Researcher: A lone tryptophan sits among the phenylalanines, histidines and glutamates of this site, on a DUF1203 domain-containing protein from an uncultured Litoreibacter species. The binder is a nanobody.

The target sequence is: MTFQIHGLPAKAFEPLFDLSDAELAKRQITRCNADADQGYPCRITLSEAAKGDALLLLNFEHLPFATSYRASHAIYVSEGAQDRAIKPGEIPQSLKFRPLSLRAFKADGYMNDADLADQDTVSEKLTEMLSDPSVAFVHIHNAKHGCYAALATRSGEFETAWRGQDPHGLAQS

The starting nanobody is: EVQLVESGGGLVQAGGSLRLSCVASGIGANLYNAAWYRQPPGNERDWVATIYYGLLFYADSVKGRFTVSRDNAKNTLYLQMNSLEPEDTATYYCWDSSRRIWGQGTLVTVSS

Backbone model:
Amino acid sequence: MTFQIHGLPAKAFEPLFDLSDAELAKRQITRCNADADQGYPCRITLSEAAKGDALLLLNFEHLPFATSYRASHAIYVSEGAQDRAIKPGEIPQSLKFRPLSLRAFKADGYMNDADLADQDTVSEKLTEMLSDPSVAFVHIHNAKHGCYAALATRSGEFETAWRGQDPHGLAQS
Amino acid sequence: EVQLVESGGGLVQAGGSLRLSCVASGIGANLYNAAWYRQPPGNERDWVATIYYGLLFYADSVKGRFTVSRDNAKNTLYLQMNSLEPEDTATYYCWDSSRRIWGQGTLVTVSS
């Protein structure tokens, strides 16, 4: 079994890139520039922004399921970012130099397991979590600040149909 | 700001197929976290299917017959419905999970 890590799709954020600072502020989004070559991990490319790069800081609901685990957090996305293909087994640059929190979820959005990792252990721990067939996906967070970093799945499952319950809990009776 | 408009509903015979569309419009509109629900006449709303980025979840009653897909360029979510049965008769609604908004619905009637 091989895992694959996924960034957020650029198309989800592209309309924000054309907005003025005033329009962004109405949506509680801040445009800023990286003041260093580290500390600004883009969630689209899963790479650190370079010093001087423009980014958006926004609240992102990374687990919008109707469970006790529903969650959002502040994230950076680089202005003008484009999708990046991440190969099976690849650990993207933005995950390599920081402690990580791994959170395994079942298809219904309830947490199955959790563990801590770093660049040396994350591959083994993702493989172990995703070897459990009840795990549908794993969220990777920065362990220090708690912010959502990336999604991990089994390779080839990103368009796999799951049987499940209503993840949003909006069906009646 | 963001609006969802479903279309493609209509009358179809049992065993037939139909493709529904949900177009998201407005600044920041997208359908990466979205779902289809349906409300049969005189009954409660049922869950049909959910897309969470590339992960697809289906109600047992529709799995194997219905397929969700997304066209990122058109900002459109599709529901391909095959092997339709009279019990699939309902108003079908698109739901944007990120903004918690509904479309207005499109009626599907399956005759025997």
């Amino acid at each position: 079994m091989t895992f694959q890590i996924h960034g957020l799709p650029a198309k989800a954020f592209e309309p924000l890139f054309d907005l003025s600072d005033a329009e962004l502020a109405k949506r509680q989004i801040t445009r800023c520039n990286a003041d260093a070559d580290q500390g600004y991990p883009c969630r689209i490319t899963l790479s650190e922004a370079a010093k001087g790069d423009a980014l958006l800081l926004l609240n992102f609901e990374h687990l919008p399921f109707a469970t006790s685990y529903r969650a959002s957090h502040a994230i950076y996305v680089s202005e003008g970012a484009q999708d990046r293909a991440i190969k099976p087994g690849e650990i993207p640059q933005s995950l390599k130099f920081r402690p990580l929190s791994l959170r395994a979820f079942k298809a219904d959005g309830y947490m199955n397991d959790a563990d801590l990792a770093d660049q040396d252990t994350v591959s083994e721990k993702l493989t172990e979590m995703l070897s459990d067939p009840s795990v549908a996906f794993v969220h990777i967070h920065n362990a220090k600040h708690g912010c959502y970093a990336a999604l991990a799945t089994r390779s080839g499952e990103f368009e796999t149909a799951w049987r499940g319950q209503d993840p949003h809990g909006l069906a009646q009776s | 700001e963001v609006q969802l408009v479903e279309s493609g509903g209509g009358l179809v015979q049992a065993g037939g197929s139909l493709r529904l569309s949900c177009v998201a419009s407005g600044i920041g509109a997208n359908l990466y976290n979205a779902a289809w629900y349906r409300q049969p006449p005189g009954n409660e709303r049922d869950w049909v299917a959910t897309i969470y980025y590339g992960l697809l979840f289906y109600a047992d009653s529709v799995k194997g017959r219905f397929t969700v897909s997304r066209d990122n360029a058109k900002n459109t979510l599709y529901l391909q419905m095959n092997s339709l049965e009279p019990e699939d008769t309902a108003t079908y609604y698109c739901w944007d999970s990120s903004r918690r908004i509904w479309g207005q619905g499109t009626l599907v009637t399956v005759s025997s």

Modeller: Every structure and change in binding here comes from computational prediction, with nothing measured at the bench. Residues are numbered sequentially along each chain, without an antibody numbering scheme.

Researcher: What happens with glycine in place of Arg100, in the binder's CDR3 loop?

Modeller: Predicted binding is greatly reduced. Arg100 forms a salt bridge with target Glu61, despite lying near the like charge of target Arg70. Glycine has no side chain to make that bridge, which is a plausible cause, although this design cannot be placed reliably on the target. The starting design remains the current lead.

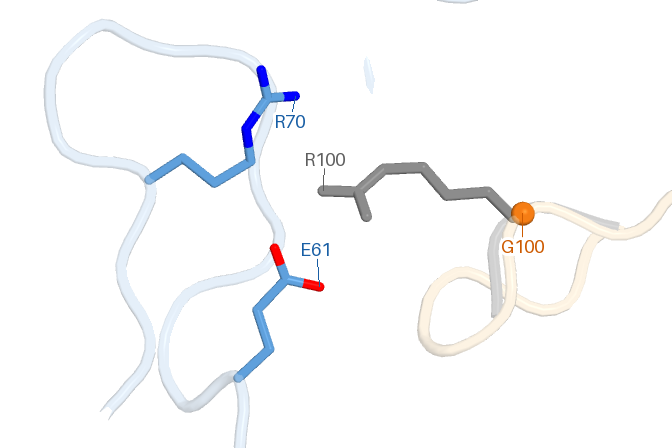
Glycine in place of binder Arg100, overlaid on the earlier pose near target Glu61 and Arg70, with the old side chain gray, the replacement orange and target residues blue. Each close-up shows one of several predicted models, with close polar atoms joined by dashes; some don't hold up in repeat predictions, and the text doesn't count them.

Researcher: And lysine in place of Ser98, in the same loop?

Modeller: That is predicted to weaken binding sharply, so serine stays. Both side chains only graze target Glu61, and the nanobody adopts a different pose. A nearby glutamate evidently does not guarantee a salt bridge, but the local contacts leave the size of the loss unexplained.

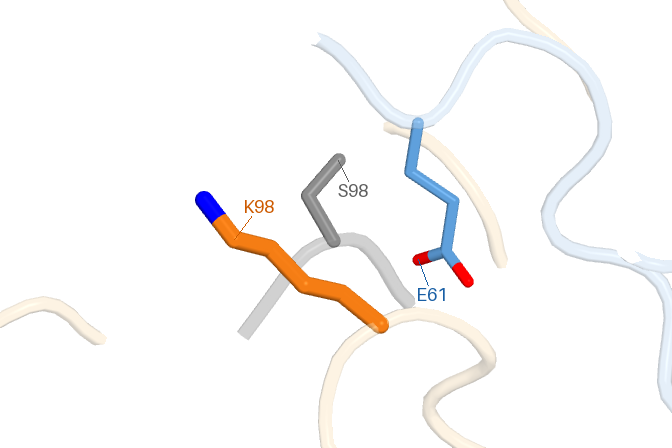
Lysine in place of binder Ser98, with target Glu61.

Researcher: What about leucine in place of Ser98?

Modeller: Predicted binding is improved, and this becomes the current lead. Where serine merely brushes target Glu61, leucine rests against target Pro64, whose nonpolar ring suits a hydrocarbon side chain. Binder Lys63 also ceases to lie near the like charge of target Arg163, so relief of repulsion may contribute.

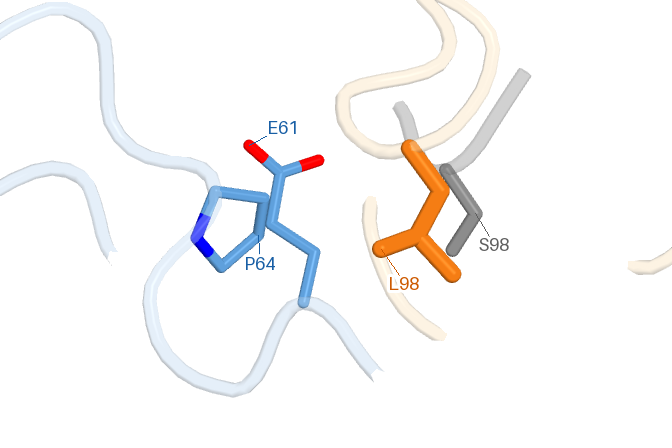
Leucine in place of binder Ser98, with target Glu61 and Pro64.

Researcher: Suppose a design has serine in place of Gly28 in CDR1 and, in CDR2, asparagine in place of Tyr52, valine in place of Leu55 and tyrosine in place of Phe57.

Modeller: Together they are predicted to weaken binding severely, and none is kept. In the current lead, Tyr52 hydrogen-bonds to target His139 and the backbone of target His62, while lying against the target's Pro64, Phe65 and Phe137. Leu55 meets target Phe137, Thr153, Glu157 and Phe158, and Phe57 covers target Ala107, Ala136 and Phe137. Gly28 hardly reaches target Pro15. No dependable pose emerges for the new design. Losing the tyrosine ring is a reasonable suspect, but the replacements cannot be separated here.

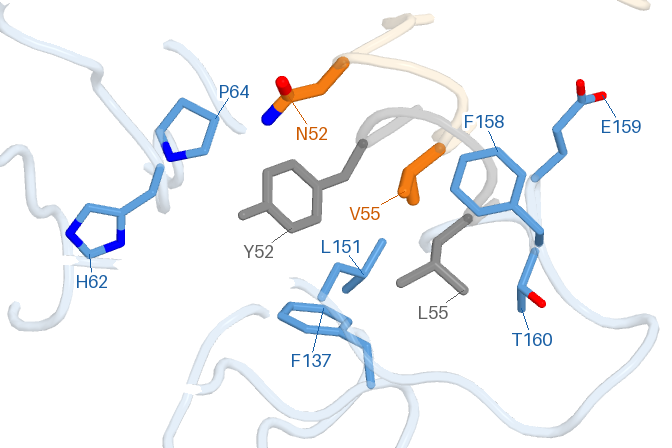
Asparagine in place of binder Tyr52 and valine in place of binder Leu55, with target residues including His62, Pro64, Phe137 and Phe158.

Researcher: Back in CDR3, how does phenylalanine in place of Leu98 fare?

Modeller: It reduces predicted binding, so leucine stays. The ring gives up the contact with target Pro64 and only skims target Glu61. New contacts elsewhere, including a backbone hydrogen bond between binder Tyr58 and target Gly164, do not compensate. Shape seems to matter here, beyond being hydrophobic.

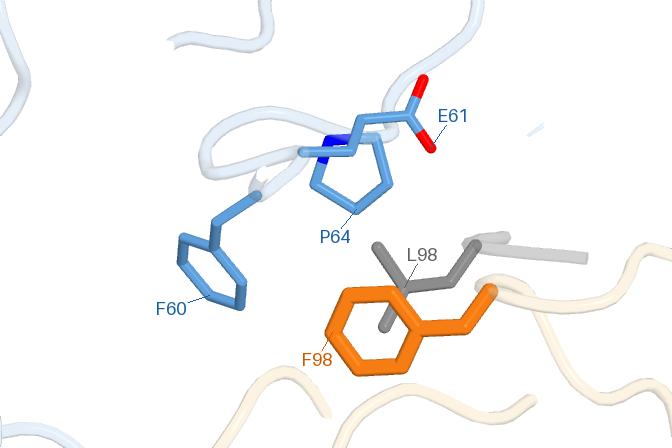
Phenylalanine in place of binder Leu98, with target Phe60, Glu61 and Pro64.

Researcher: What does leucine in place of Tyr53 do in CDR2?

Modeller: Predicted binding is much reduced, and tyrosine is retained. Both residues touch target Leu8 and Pro9, but leucine trades target Phe158 for target Leu151. A broad aromatic ring probably fits between the proline and phenylalanine better than a shorter, branched side chain.

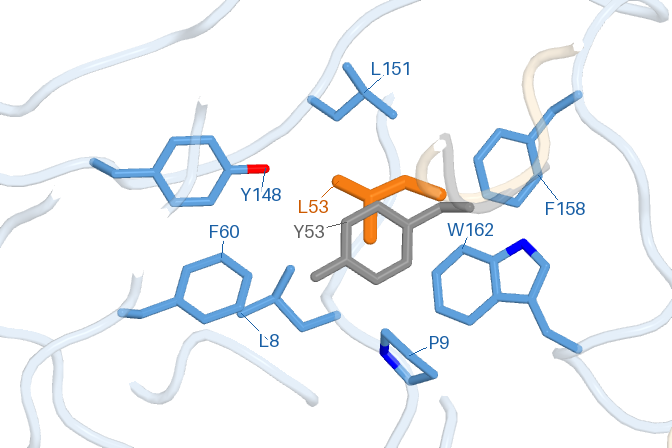
Leucine in place of binder Tyr53, with target residues including Leu8, Pro9, Leu151 and Phe158.

Researcher: And alanine in place of Arg100 in CDR3?

Modeller: This replacement is predicted to weaken binding greatly, and it is dropped. Alanine keeps no lasting hold on the target, losing both the salt bridge to Glu61 and the contact with Arg70. Binder Leu98 also leaves target Pro64, though binder Phe57 gains target Phe65. Taken with the glycine result, this suggests that position 100 needs reach and positive charge.

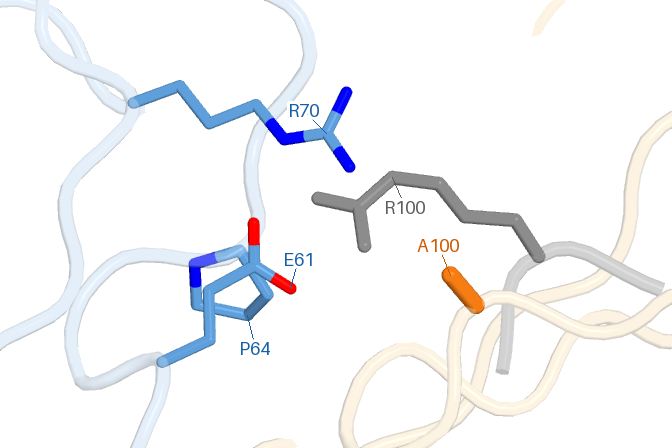
Alanine in place of binder Arg100, with target Glu61, Pro64 and Arg70.

Researcher: In CDR1, what comes of leucine in place of Tyr32?

Modeller: Predicted binding is reduced, so the current lead stands. Tyrosine spans target Pro9 and the helical residues Lys11 and Ala12. Leucine keeps Pro9 and finds target Phe60, but leaves the helix. Despite some gains elsewhere, binder Tyr53 loses target Pro9 and binder Leu98 loses target Pro64, so the cost may be spread over several loops.

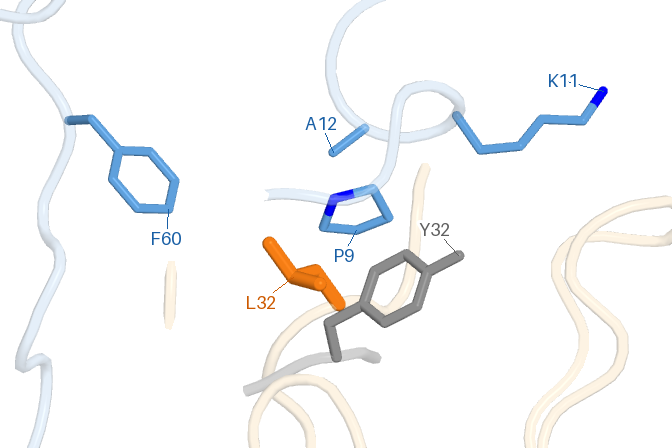
Leucine in place of binder Tyr32, with target Pro9, Lys11, Ala12 and Phe60.

Researcher: How about phenylalanine in place of Tyr52 in CDR2?

Modeller: A large reduction in predicted binding follows, and tyrosine stays. The design has no trustworthy pose, so its contacts are unknown. Only the hydroxyl is removed, however, which points to the hydrogen bonds with target His139 and the His62 backbone. They probably fix the ring's position among its nonpolar neighbours.

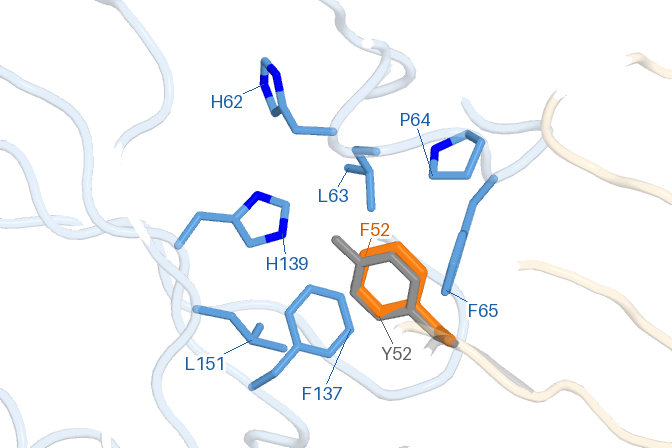
Phenylalanine in place of binder Tyr52, overlaid on the earlier pose, with target residues including His62, Phe65, Phe137 and His139.

Researcher: And leucine in place of Phe57, also in CDR2?

Modeller: That is predicted to strengthen binding, and it becomes the current lead. Leucine retains target Ala107 and Phe137 while exchanging target Ala136 for Phe65. The pose shifts, bringing binder framework residue Trp47 against target Ala107 and Asp108. The smaller side chain may let the nanobody settle more snugly on this nonpolar patch.

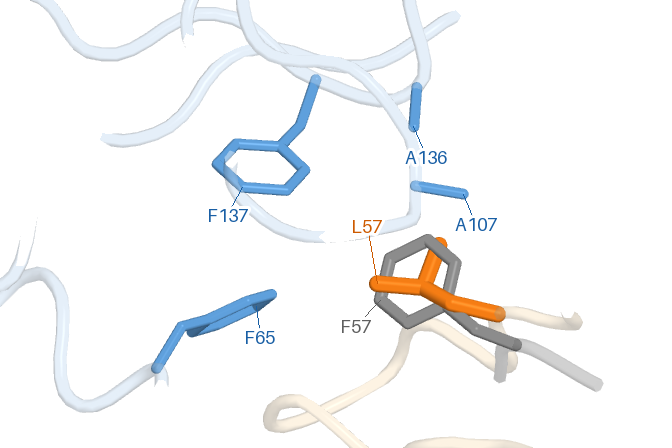
Leucine in place of binder Phe57, with target Phe65, Ala107, Ala136 and Phe137.

Researcher: What is the effect of tyrosine in place of Trp95 in CDR3?

Modeller: Predicted binding is improved, and tyrosine is carried forward. Tryptophan has only glancing contact with target Ala66 and Arg70, and tyrosine just brushes that arginine. The pose shifts again, but these faint contacts do not explain the gain.

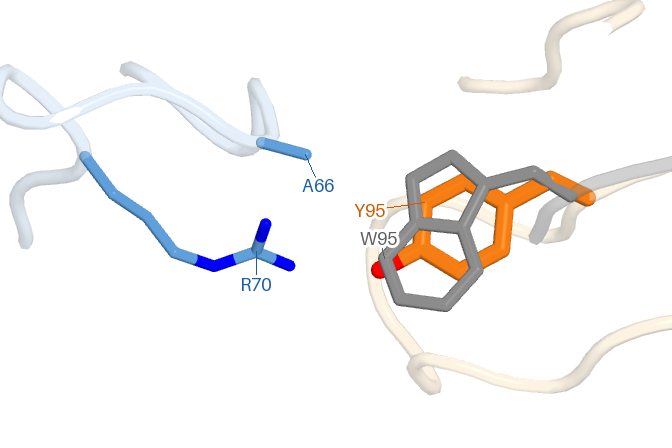
Tyrosine in place of binder Trp95, with target Ala66 and Arg70.

Researcher: What about lysine in place of Leu56 in CDR2?

Modeller: Predicted binding is essentially unchanged, so the current lead stands. Leucine has no persistent partner, whereas lysine lies along target Glu159 and forms a salt bridge with it. The attraction may do little more than repay the cost of drawing both charges away from water.

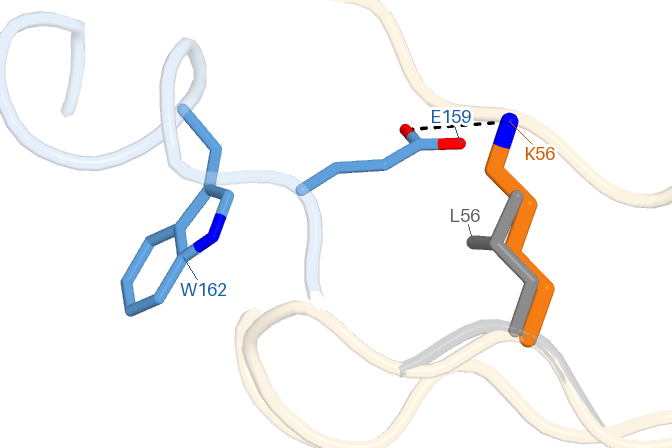
Lysine in place of binder Leu56, with target Glu159 and Trp162.

Researcher: And serine in place of Leu98, restoring the original CDR3 residue?

Modeller: It leaves predicted binding about the same, and the current lead keeps leucine. The close fit against target Pro64 gives way to light contact with Pro64 and Glu61. Leucine's earlier advantage seems to depend on context, perhaps because the pose has since moved.

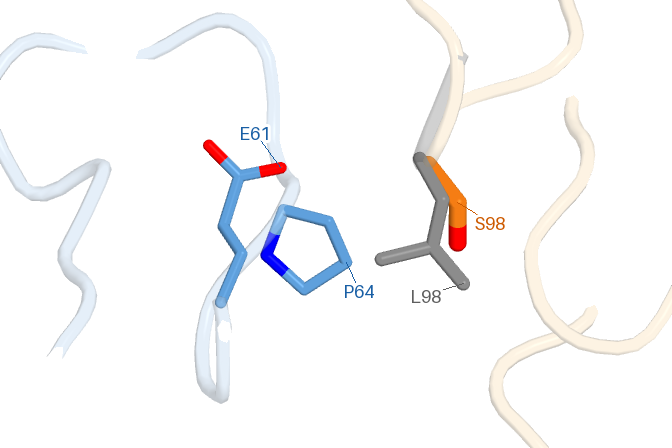
Serine in place of binder Leu98, with target Glu61 and Pro64.

Researcher: Take a design combining methionine in place of Ala34 in CDR1, lysine in place of Leu56, serine in place of Leu98 and lysine in place of Arg100.

Modeller: The combination is predicted to strengthen binding, and all of it enters the current lead. Lys100 preserves arginine's salt bridge to target Glu61 and its contact with target Arg70. Lys56 adds the bridge to target Glu159, Ser98 loosens the contact with target Pro64, and position 34 has no steady partner as either alanine or methionine. A backbone hydrogen bond from binder Ser97 to target Arg70 disappears. The replacements at 56 and 98 are each about neutral alone, and the others are not isolated, so none can take the credit.

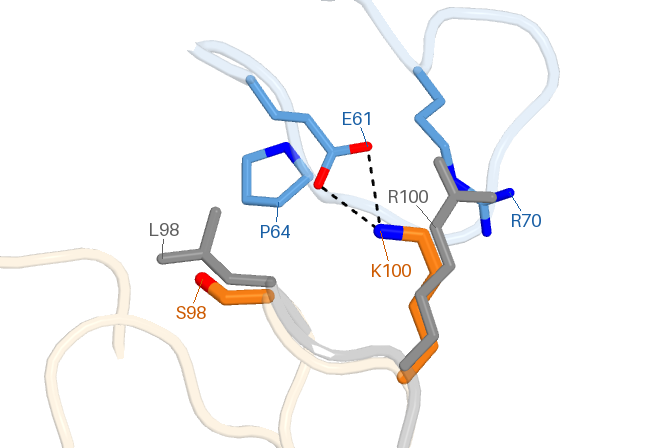
Lysine in place of binder Arg100 and serine in place of binder Leu98, with target Glu61, Pro64 and Arg70.

Researcher: How does arginine in place of Lys56 compare?

Modeller: There is no appreciable change in predicted binding, and lysine stays. Arginine keeps the salt bridge to target Glu159 without nestling against it, and binder Lys100 no longer sits close to the charge of target Arg70. Position 56 appears tolerant.

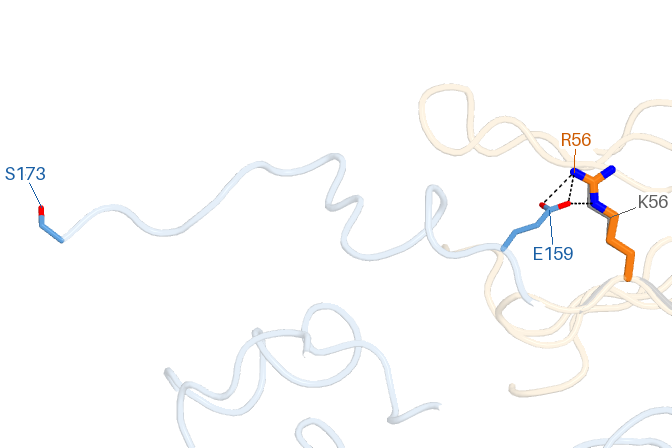
Arginine in place of binder Lys56, with target Glu159 and Ser173.

Researcher: Which design comes out best overall?

Modeller: It is the one with methionine in place of Ala34, lysine in place of Leu56, leucine in place of Phe57, tyrosine in place of Trp95 and lysine in place of Arg100. Its predicted binding is greatly improved over the start, and its interface is modelled with confidence.

Its sequence is: EVQLVESGGGLVQAGGSLRLSCVASGIGANLYNMAWYRQPPGNERDWVATIYYGLKLYADSVKGRFTVSRDNAKNTLYLQMNSLEPEDTATYYCYDSSRKIWGQGTLVTVSS

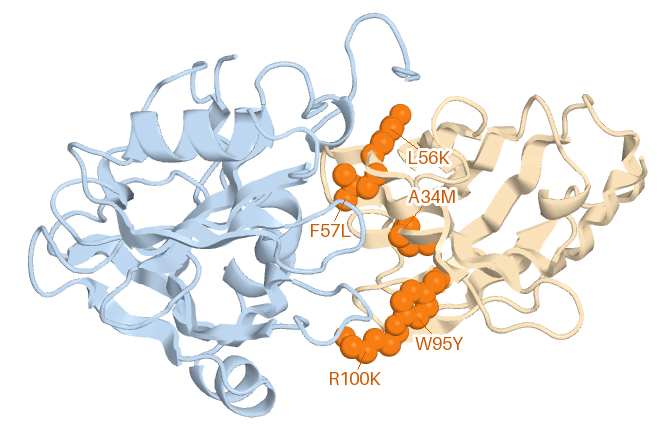
The whole final complex, with the target pale blue, the binder pale orange and side chains that differ from the start as orange spheres.

Researcher: So what does this target want from a binder?

Modeller: The predictions favor an interface centred on CDR2. Binder position 52 calls for tyrosine, with its ring against target Pro64, Phe65 and Phe137 and its hydroxyl available to His139 and the His62 backbone. Tyrosine is also preferred to leucine at binder positions 32 and 53, both of which end up against target Pro9 and the site's tryptophan, Trp162. At position 57, leucine suits the target's Phe65, Ala107 and Phe137 better than phenylalanine does. Binder Leu55 adds nonpolar contact and Gly54 pairs its backbone with that of target Glu159, though neither is varied alone.

In CDR3, the predictions favor a long, positive side chain at 100 to reach target Glu61, and tyrosine over tryptophan at 95. Position 98 accepts serine or leucine, while an added salt bridge from CDR2 position 56 brings no clear gain by itself. The choices to avoid, as modelled, are removing the hydroxyl at 52, swapping the rings at 32 or 53 for leucine, shortening 100 to alanine or glycine, and putting lysine or phenylalanine at 98.